The target is the GOLD domain-containing protein from Caldisphaera sp., and the binder is a nanobody; both chains are numbered sequentially as shown.

Target sequence: MGGIYYYFSNQFHKVTLFSSKVIVNWPLNYGDVLLINFTIPNSSKYAYVTGSYISSNNVICNILNQNQYELLIKNFTEFVKSKDYVWSSGNSKGFGLFVKLPPGKYYIIFYNNNTNTQDELSVLNDITLYYK
Starting nanobody sequence: QVQLVESGGGLVQAGGSLRLSCAASGFTFSSNDYHWYRQAPGKEREWVAAITSRKGSTHYADSVKGRFTISRDNAKNTVYLQMNSLKPEDTAVYYCNVLIPGDTPDEGQYWGQGTQVTVSS

Everything here is computed: the structures are models, and each effect on binding is a calculated interface score, not a laboratory measurement.

We begin in CDR3 with P101S. In the parent sequence, the binder's Pro101 only grazes the target's Tyr130. P101S is predicted to be favorable for binding, so it is carried forward. Ser101 now rests against Tyr130, and nearby the backbone of the binder's Gly102 gains a hydrogen bond to the target's Tyr48. The binder's Pro105 loses its contact with Phe12. A likely reason for the gain is that serine, small and free of proline's ring, lets this stretch of the loop settle closer.

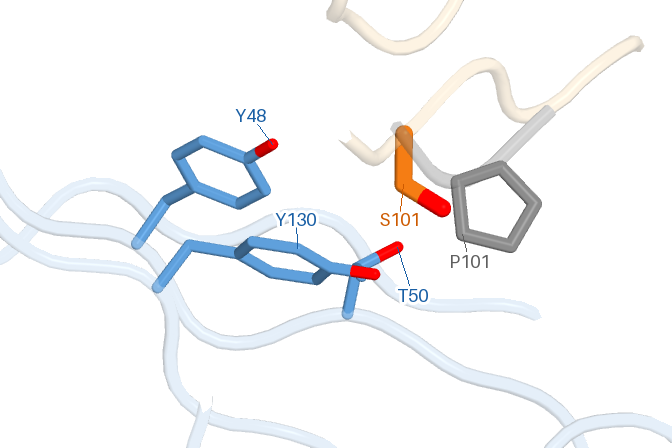
Close-up of P101S, with the old side chain in gray, the new one in orange and the target's Tyr48, Thr50 and Tyr130 in blue. Throughout, dashed lines are the polar contacts of just the one model drawn; the discussion ignores those that don't recur across predictions.

The second design keeps Ser101 and adds D103N/E107F, both in CDR3. Asp103 has only a slight contact with the target's Phe12. Glu107 lies against Phe12, Tyr46, Tyr48 and Phe98, a strikingly aromatic neighborhood for an acid. For binding to the target, D103N/E107F is predicted to be beneficial, and both mutations stay. Asn103 now packs against Gln11 and Phe12, and its side chain hydrogen-bonds to the backbone of Phe12. Phe107 keeps Phe12, Tyr46 and Tyr48. The binder's Gln109 gives up a hydrogen bond to the backbone of Gly96. My inference is that an aromatic side chain suits those aromatic neighbors better than a charged one, though the two mutations are not separated here.

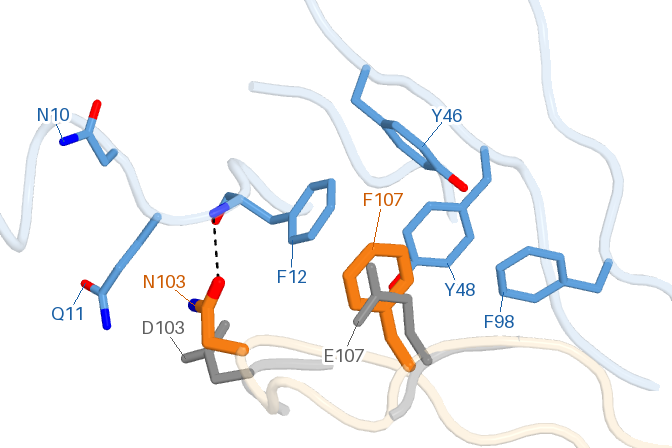
Close-up of E107F and D103N beside the target's Asn10, Gln11, Phe12, Tyr46, Tyr48 and Phe98.

The next design returns to the same two positions with N103Y/F107R. We have just seen what the old residues do: Asn103 holds Gln11 and Phe12, and Phe107 covers Phe12, Tyr46 and Tyr48. With N103Y/F107R as the mutant and the parent sequence as the reference, the prediction reads far worse. Asn103 and Phe107 therefore stay. The model does not settle on a reliable placement for the mutant, so there are no new contacts to interpret. One plausible contributor is arginine's positive charge, which replaces a nonpolar ring among aromatic residues.

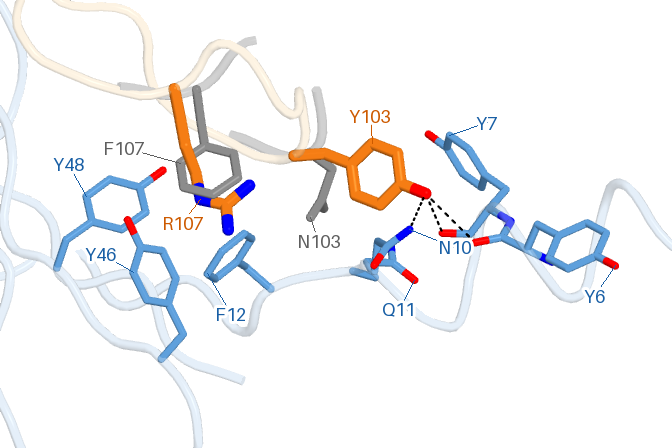
Close-up of N103Y and F107R near the target's Tyr6, Tyr7, Asn10, Gln11, Phe12, Tyr46 and Tyr48.

Now three mutations at once: T52S/L99R/G108F. Thr52, in CDR2, packs against the target's Leu124. Leu99, in CDR3, covers Gly96 and Leu97, while Gly108 lightly touches Phe98. T52S/L99R/G108F is predicted to be strongly unfavorable for binding, and the parent sequence is unchanged. Again the model gives no dependable arrangement of the mutant. L99R puts a charge where a nonpolar side chain had been covering Leu97, which may well hurt, but this design cannot tell us how much each mutation contributes.

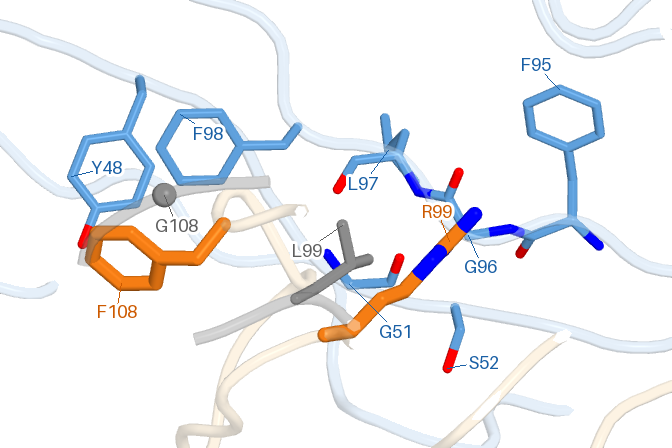
Close-up of L99R and G108F, laid onto the earlier design's pose, with the target's Tyr48, Gly51, Ser52, Phe95, Gly96, Leu97 and Phe98.

Position 99 comes back in D33E/S53A/L99I. Asp33, in CDR1, makes only light contact with the target's Ser52, Leu124 and Asn125. Ser53, in CDR2, has no steady contact with the target, and Leu99 still covers Gly96 and Leu97. For binding to the target, D33E/S53A/L99I is predicted to be beneficial, and all three mutations are carried forward. Glu33 now hydrogen-bonds to Ser52 and packs on Leu124; Ile99 keeps its old contacts and adds Phe98. Ala53 still has no steady contact. Glutamate keeps the acid but is one carbon longer, which probably helps it reach Ser52. The gain belongs to the set, not to any one member.

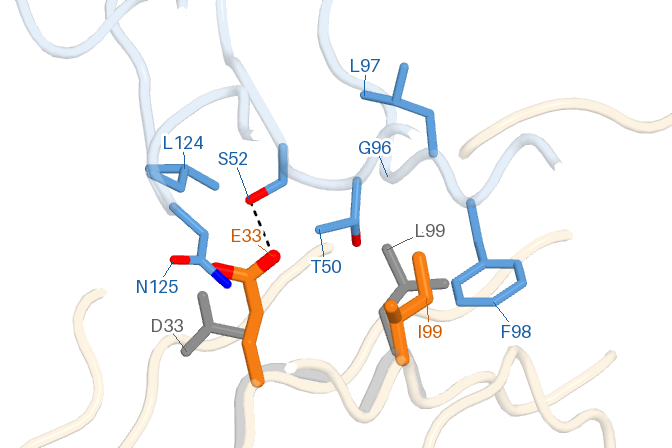
Close-up of L99I and D33E with the target's Thr50, Ser52, Gly96, Leu97, Phe98, Leu124 and Asn125.

The next design changes three CDR3 contacts: S101Y/N103M/F107I. In the parent sequence, Ser101 touches the target's Tyr48, Thr50 and Tyr130. Asn103 has its packing and hydrogen bond at Gln11 and Phe12, and Phe107 sits on Phe12, Tyr46, Tyr48 and Phe98. Set S101Y/N103M/F107I against the parent sequence, and the predicted result is far worse; none of it is kept. Tyr101 reaches Thr50, Gly51 and Asn125 but leaves Tyr48 and Tyr130. Met103 touches Tyr7 and Gln11, without the hydrogen bond to Phe12. Ile107 retains only Tyr48 and Phe98. Methionine's side chain cannot replace asparagine's polar hydrogen bond, and that loss may be part of the cost.

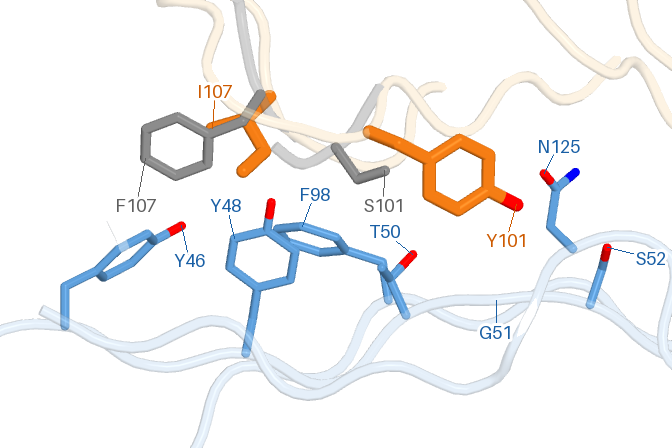
Close-up of S101Y and F107I near the target's Tyr46, Tyr48, Thr50, Gly51, Ser52, Phe98 and Asn125.

We move to CDR2 with A50I/H59W. Ala50 brushes the target's Leu124, and His59 packs on Ile54 and Leu124. A50I/H59W is predicted to be neutral for binding, so the parent sequence stands. Ile50 now packs properly on Leu124, and Trp59 holds the same two residues that His59 did. The binder's His35 also gains Phe95, but its Glu33 and Thr52 both lose Leu124. The extra nonpolar surface may simply be offset by those losses.

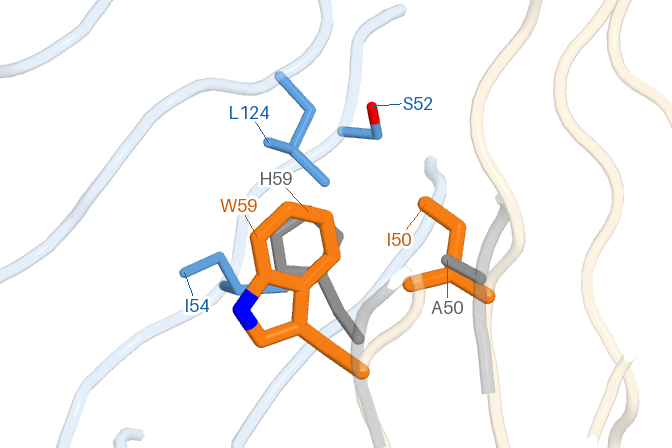
Close-up of H59W and A50I around the target's Ser52, Ile54 and Leu124.

Next, a single mutation in CDR3: G102R. The old residue, Gly102, contributes through its backbone, with a hydrogen bond to the target's Tyr48. For binding to the target, G102R is predicted to be neutral, and glycine remains in the parent sequence. Arg102 loses that hydrogen bond and only skims Tyr130. Next door, the backbone of Ser101 picks up a hydrogen bond to Tyr130, while Phe107 gains Thr50 and Tyr130 and lets go of Tyr46. Gains and losses plausibly cancel, and the long charged side chain itself adds little contact.

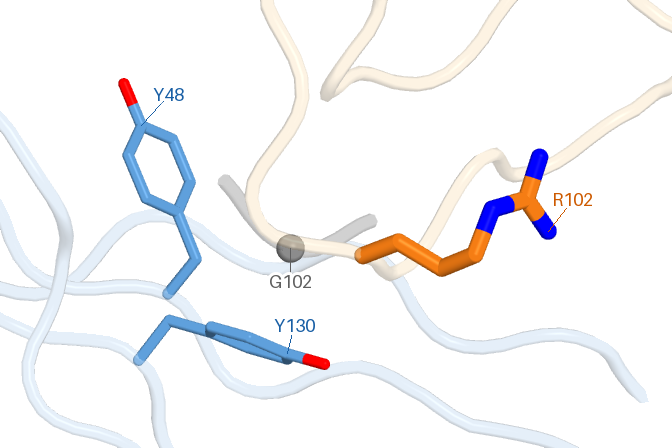
Close-up of G102R with the target's Tyr48 and Tyr130.

The next design spans two loops: E33D/H35K/F107K. Glu33 hydrogen-bonds to the target's Ser52 and packs on Leu124. His35, in CDR1, lightly touches Ser52, Phe95 and Gly96. Phe107 covers Phe12, Tyr46, Tyr48 and Phe98. With E33D/H35K/F107K as the mutant and the parent sequence as the reference, the prediction is far worse, and the parent sequence stays. There is no trustworthy pose from which to read new contacts. Lysine at 107 swaps an aromatic ring for a flexible charged chain, a likely poor match for this patch, but the three changes are not separated.

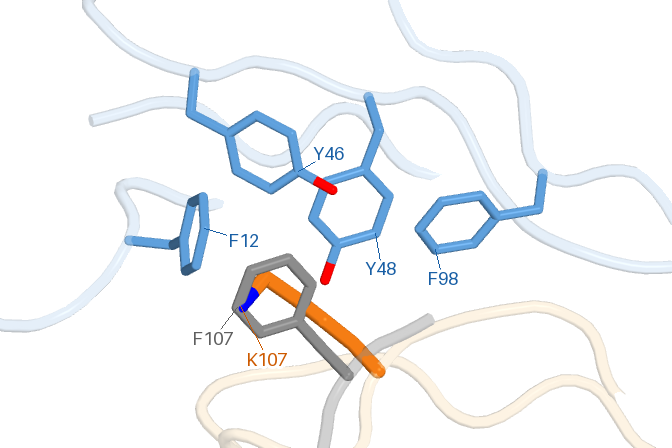
Close-up of F107K with the target's Phe12, Tyr46, Tyr48 and Phe98.

Position 103 now gets a test of its own: N103E. Asn103 packs on the target's Gln11 and Phe12 and hydrogen-bonds through its side chain to the backbone of Phe12. N103E is predicted to be unfavorable for binding, and asparagine stays. Glu103 touches Asn10 instead, losing both the packing and the hydrogen bond, and Ser101 loses Tyr130. Glutamate is longer as well as charged, so it may not fit where asparagine does.

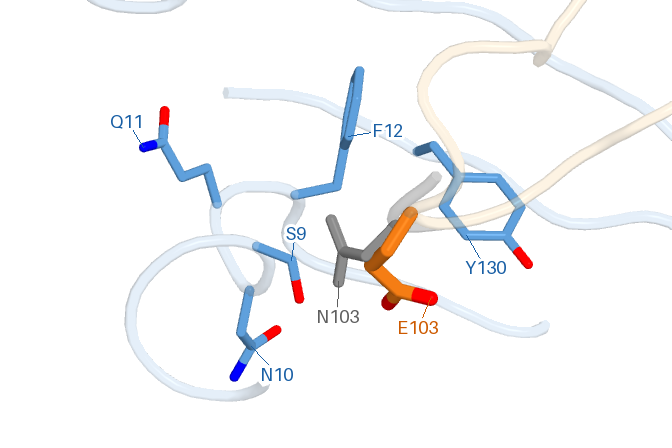
Close-up of N103E with the target's Ser9, Asn10, Gln11, Phe12 and Tyr130.

Next comes H35Y/H59V. His35 has its light contacts with the target's Ser52, Phe95 and Gly96, and His59 packs on Ile54 and Leu124. For binding to the target, H35Y/H59V is predicted to be strongly detrimental, so both histidines remain. That is not obvious from the new side chains alone. Tyr35 hydrogen-bonds to Ser52 and packs on Ser52 and Gly96, while Val59 still reaches Ile54 and Leu124. Around them, though, the binder's Trp47 loses Phe95, and Glu33 and Thr52 lose Leu124, even as Glu33 gains a hydrogen bond to Asn125. The bulkier tyrosine may crowd its neighbors, but these contacts only partly explain so large a drop.

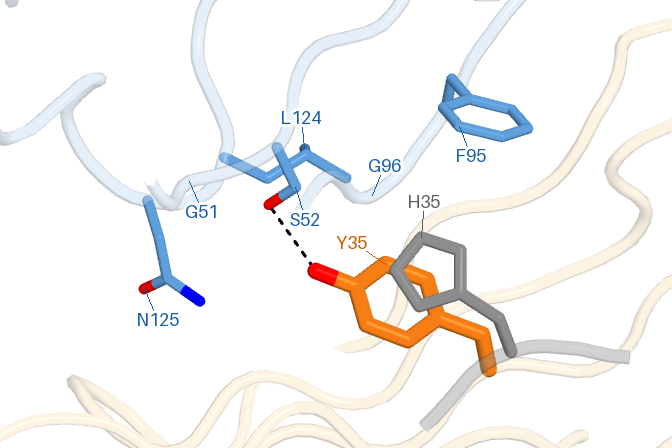
Close-up of H35Y near the target's Gly51, Ser52, Phe95, Gly96, Leu124 and Asn125.

Position 101 returns in Y34M/S101M. Tyr34, in CDR1, has no steady contact with the target, and Ser101 packs on Tyr48, Thr50 and Tyr130. Compare Y34M/S101M with the parent sequence, and the predicted result is better; both mutations are carried forward. Met34 still makes no steady contact. Met101 keeps Thr50 and Tyr130, adds Gly51 and Asn125, and gives up Tyr48. The backbone hydrogen bond of Gly102 switches from Tyr48 to Tyr130, and Phe107 gains Thr50 and Tyr130 while losing Tyr46. Methionine's longer nonpolar side chain probably covers more of the surface than serine can, though any indirect effect of Y34M remains unresolved.

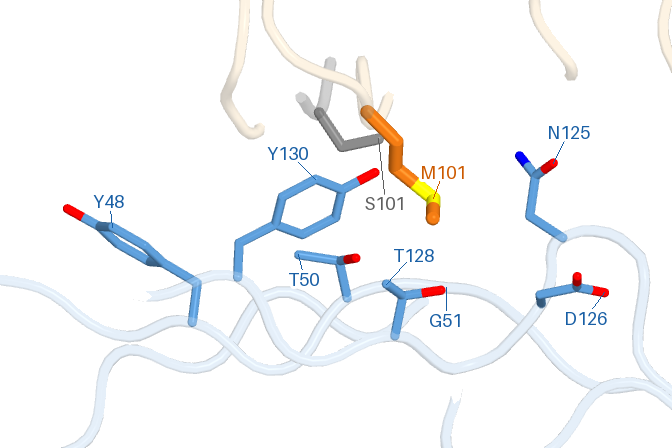
Close-up of S101M with the target's Tyr48, Thr50, Gly51, Asn125, Asp126, Thr128 and Tyr130.

With Met101 in place, the next design is F107L/G108L. Phe107 now touches the target's Phe12, Tyr48, Thr50, Phe98 and Tyr130, and Gly108 makes a slight contact with Phe98. F107L/G108L is predicted to be strongly unfavorable for binding, and the parent sequence is kept. The mutant has no reliably modeled pose. Leucine is nonpolar, like phenylalanine, but lacks the aromatic ring; that may matter here, as may the added bulk at glycine 108.

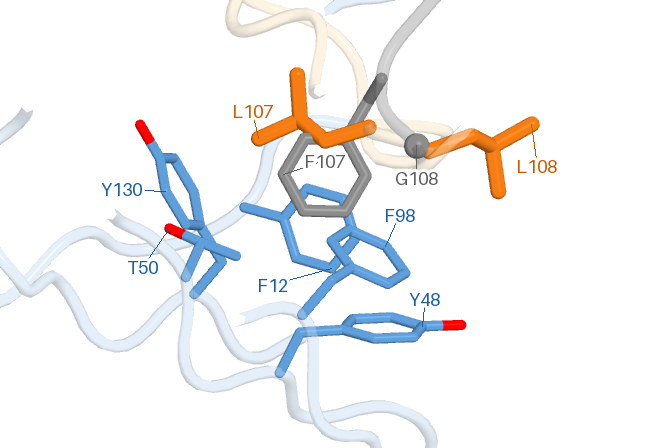
Close-up of F107L and G108L, laid onto the earlier design's pose, with the target's Phe12, Tyr48, Thr50, Phe98 and Tyr130.

A broader change follows: E33T/F107T/Q109F. Glu33 hydrogen-bonds to the target's Ser52, Phe107 has the five contacts just named, and Gln109 packs on Phe98. For binding to the target, E33T/F107T/Q109F is predicted to be strongly detrimental, and it is not kept. The whole pose shifts. Thr33 packs on Leu124 without the hydrogen bond, Thr107 keeps only Tyr130, and Phe109 spreads over Gly96, Leu97 and Phe98. Ile99 moves off those same three residues and onto Gly51. Small, polar threonine probably cannot replace the surface that phenylalanine covers at 107.

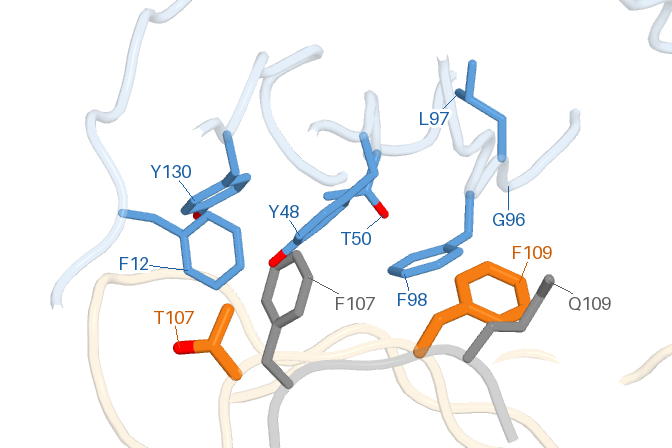
Close-up of F107T and Q109F with the target's Phe12, Tyr48, Thr50, Gly96, Leu97, Phe98 and Tyr130.

The same corner is tried again with F107I/Q109M. Phe107 still spans Phe12, Tyr48, Thr50, Phe98 and Tyr130 on the target, and Gln109 still packs on Phe98. Put F107I/Q109M beside the parent sequence, and the prediction is far worse; phenylalanine and glutamine stay. Ile107 holds Phe12, Tyr48 and Phe98 but drops Thr50 and Tyr130. Met109 keeps Phe98. Isoleucine is nonpolar but smaller and not aromatic, which plausibly accounts for some of the loss.

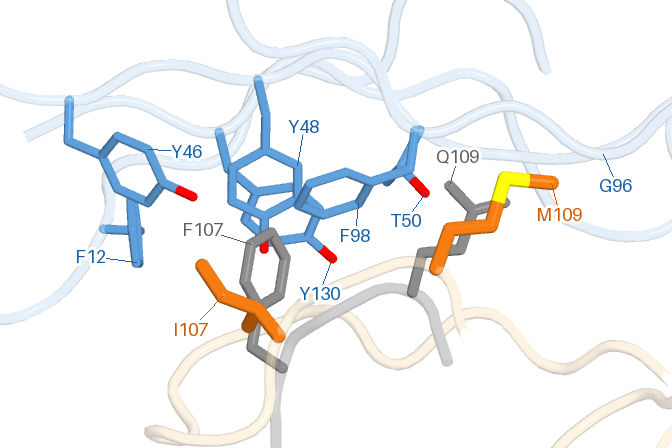
Close-up of F107I and Q109M with the target's Phe12, Tyr46, Tyr48, Thr50, Gly96, Phe98 and Tyr130.

The last design is N103D, which restores the starting residue in the improved background. Asn103 packs on the target's Gln11 and Phe12 and bonds to the backbone of Phe12. N103D is predicted to be neutral for binding, so the parent sequence remains as it is. Asp103 trades those contacts for a hydrogen bond to Gln11. Since aspartate is tolerated, negative charge alone is unlikely to explain the weaker prediction for glutamate; its extra length is a better suspect.

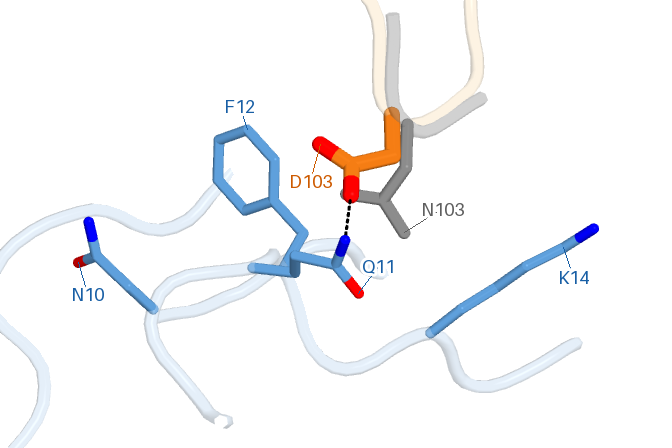
Close-up of N103D with the target's Asn10, Gln11, Phe12 and Lys14.

The overall best is therefore the design that came out of Y34M/S101M. It carries D33E, Y34M, S53A, L99I, P101M, D103N and E107F relative to the start, and its predicted binding is far better.

Final nanobody sequence: QVQLVESGGGLVQAGGSLRLSCAASGFTFSSNEMHWYRQAPGKEREWVAAITARKGSTHYADSVKGRFTISRDNAKNTVYLQMNSLKPEDTAVYYCNVIIMGNTPDFGQYWGQGTQVTVSS

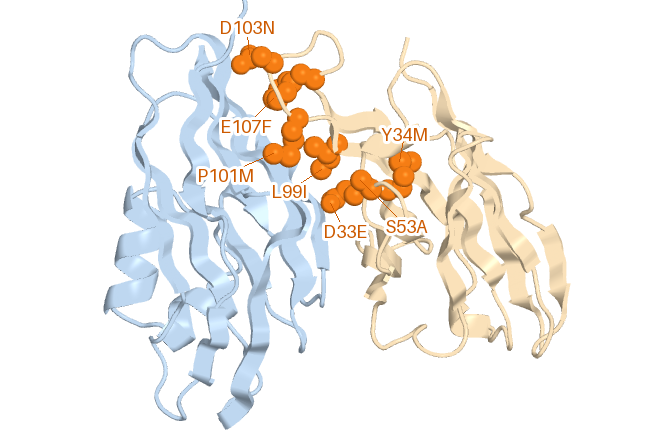
The whole final complex, with the target in pale blue, the binder in pale orange and the side chains that differ from the start as orange spheres.

So what do the predictions say this target wants? At binder position 107, they favor phenylalanine, set among the target's Phe12, Tyr48, Thr50, Phe98 and Tyr130. Every replacement tried there, whether charged, polar or smaller and nonpolar, came in a design that fared far worse, always alongside other mutations. At 101, a flexible nonpolar side chain such as methionine looks best; serine is workable, and tyrosine appeared only in a failed combination. At 103, a short polar residue is favored: asparagine or aspartate, but not glutamate.

At 99, keep a branched nonpolar side chain over Gly96, Leu97 and Phe98, and be wary of arginine. At 33, glutamate is a good choice for reaching Ser52, though it was never tested alone. Position 59 tolerates tryptophan in a neutral pair, while the cost of H35Y/H59V cannot be assigned to either change. Gly102 accepts arginine without gain, and bulk at Gly108 is best avoided, with the caution that it was always tested in company.

Finally, leave the framework anchors alone: Tyr37 and Trp47 against the target's Phe95, and Asp62 in its salt bridge with Lys93. They were never mutated, but they persist from the starting model to the final one.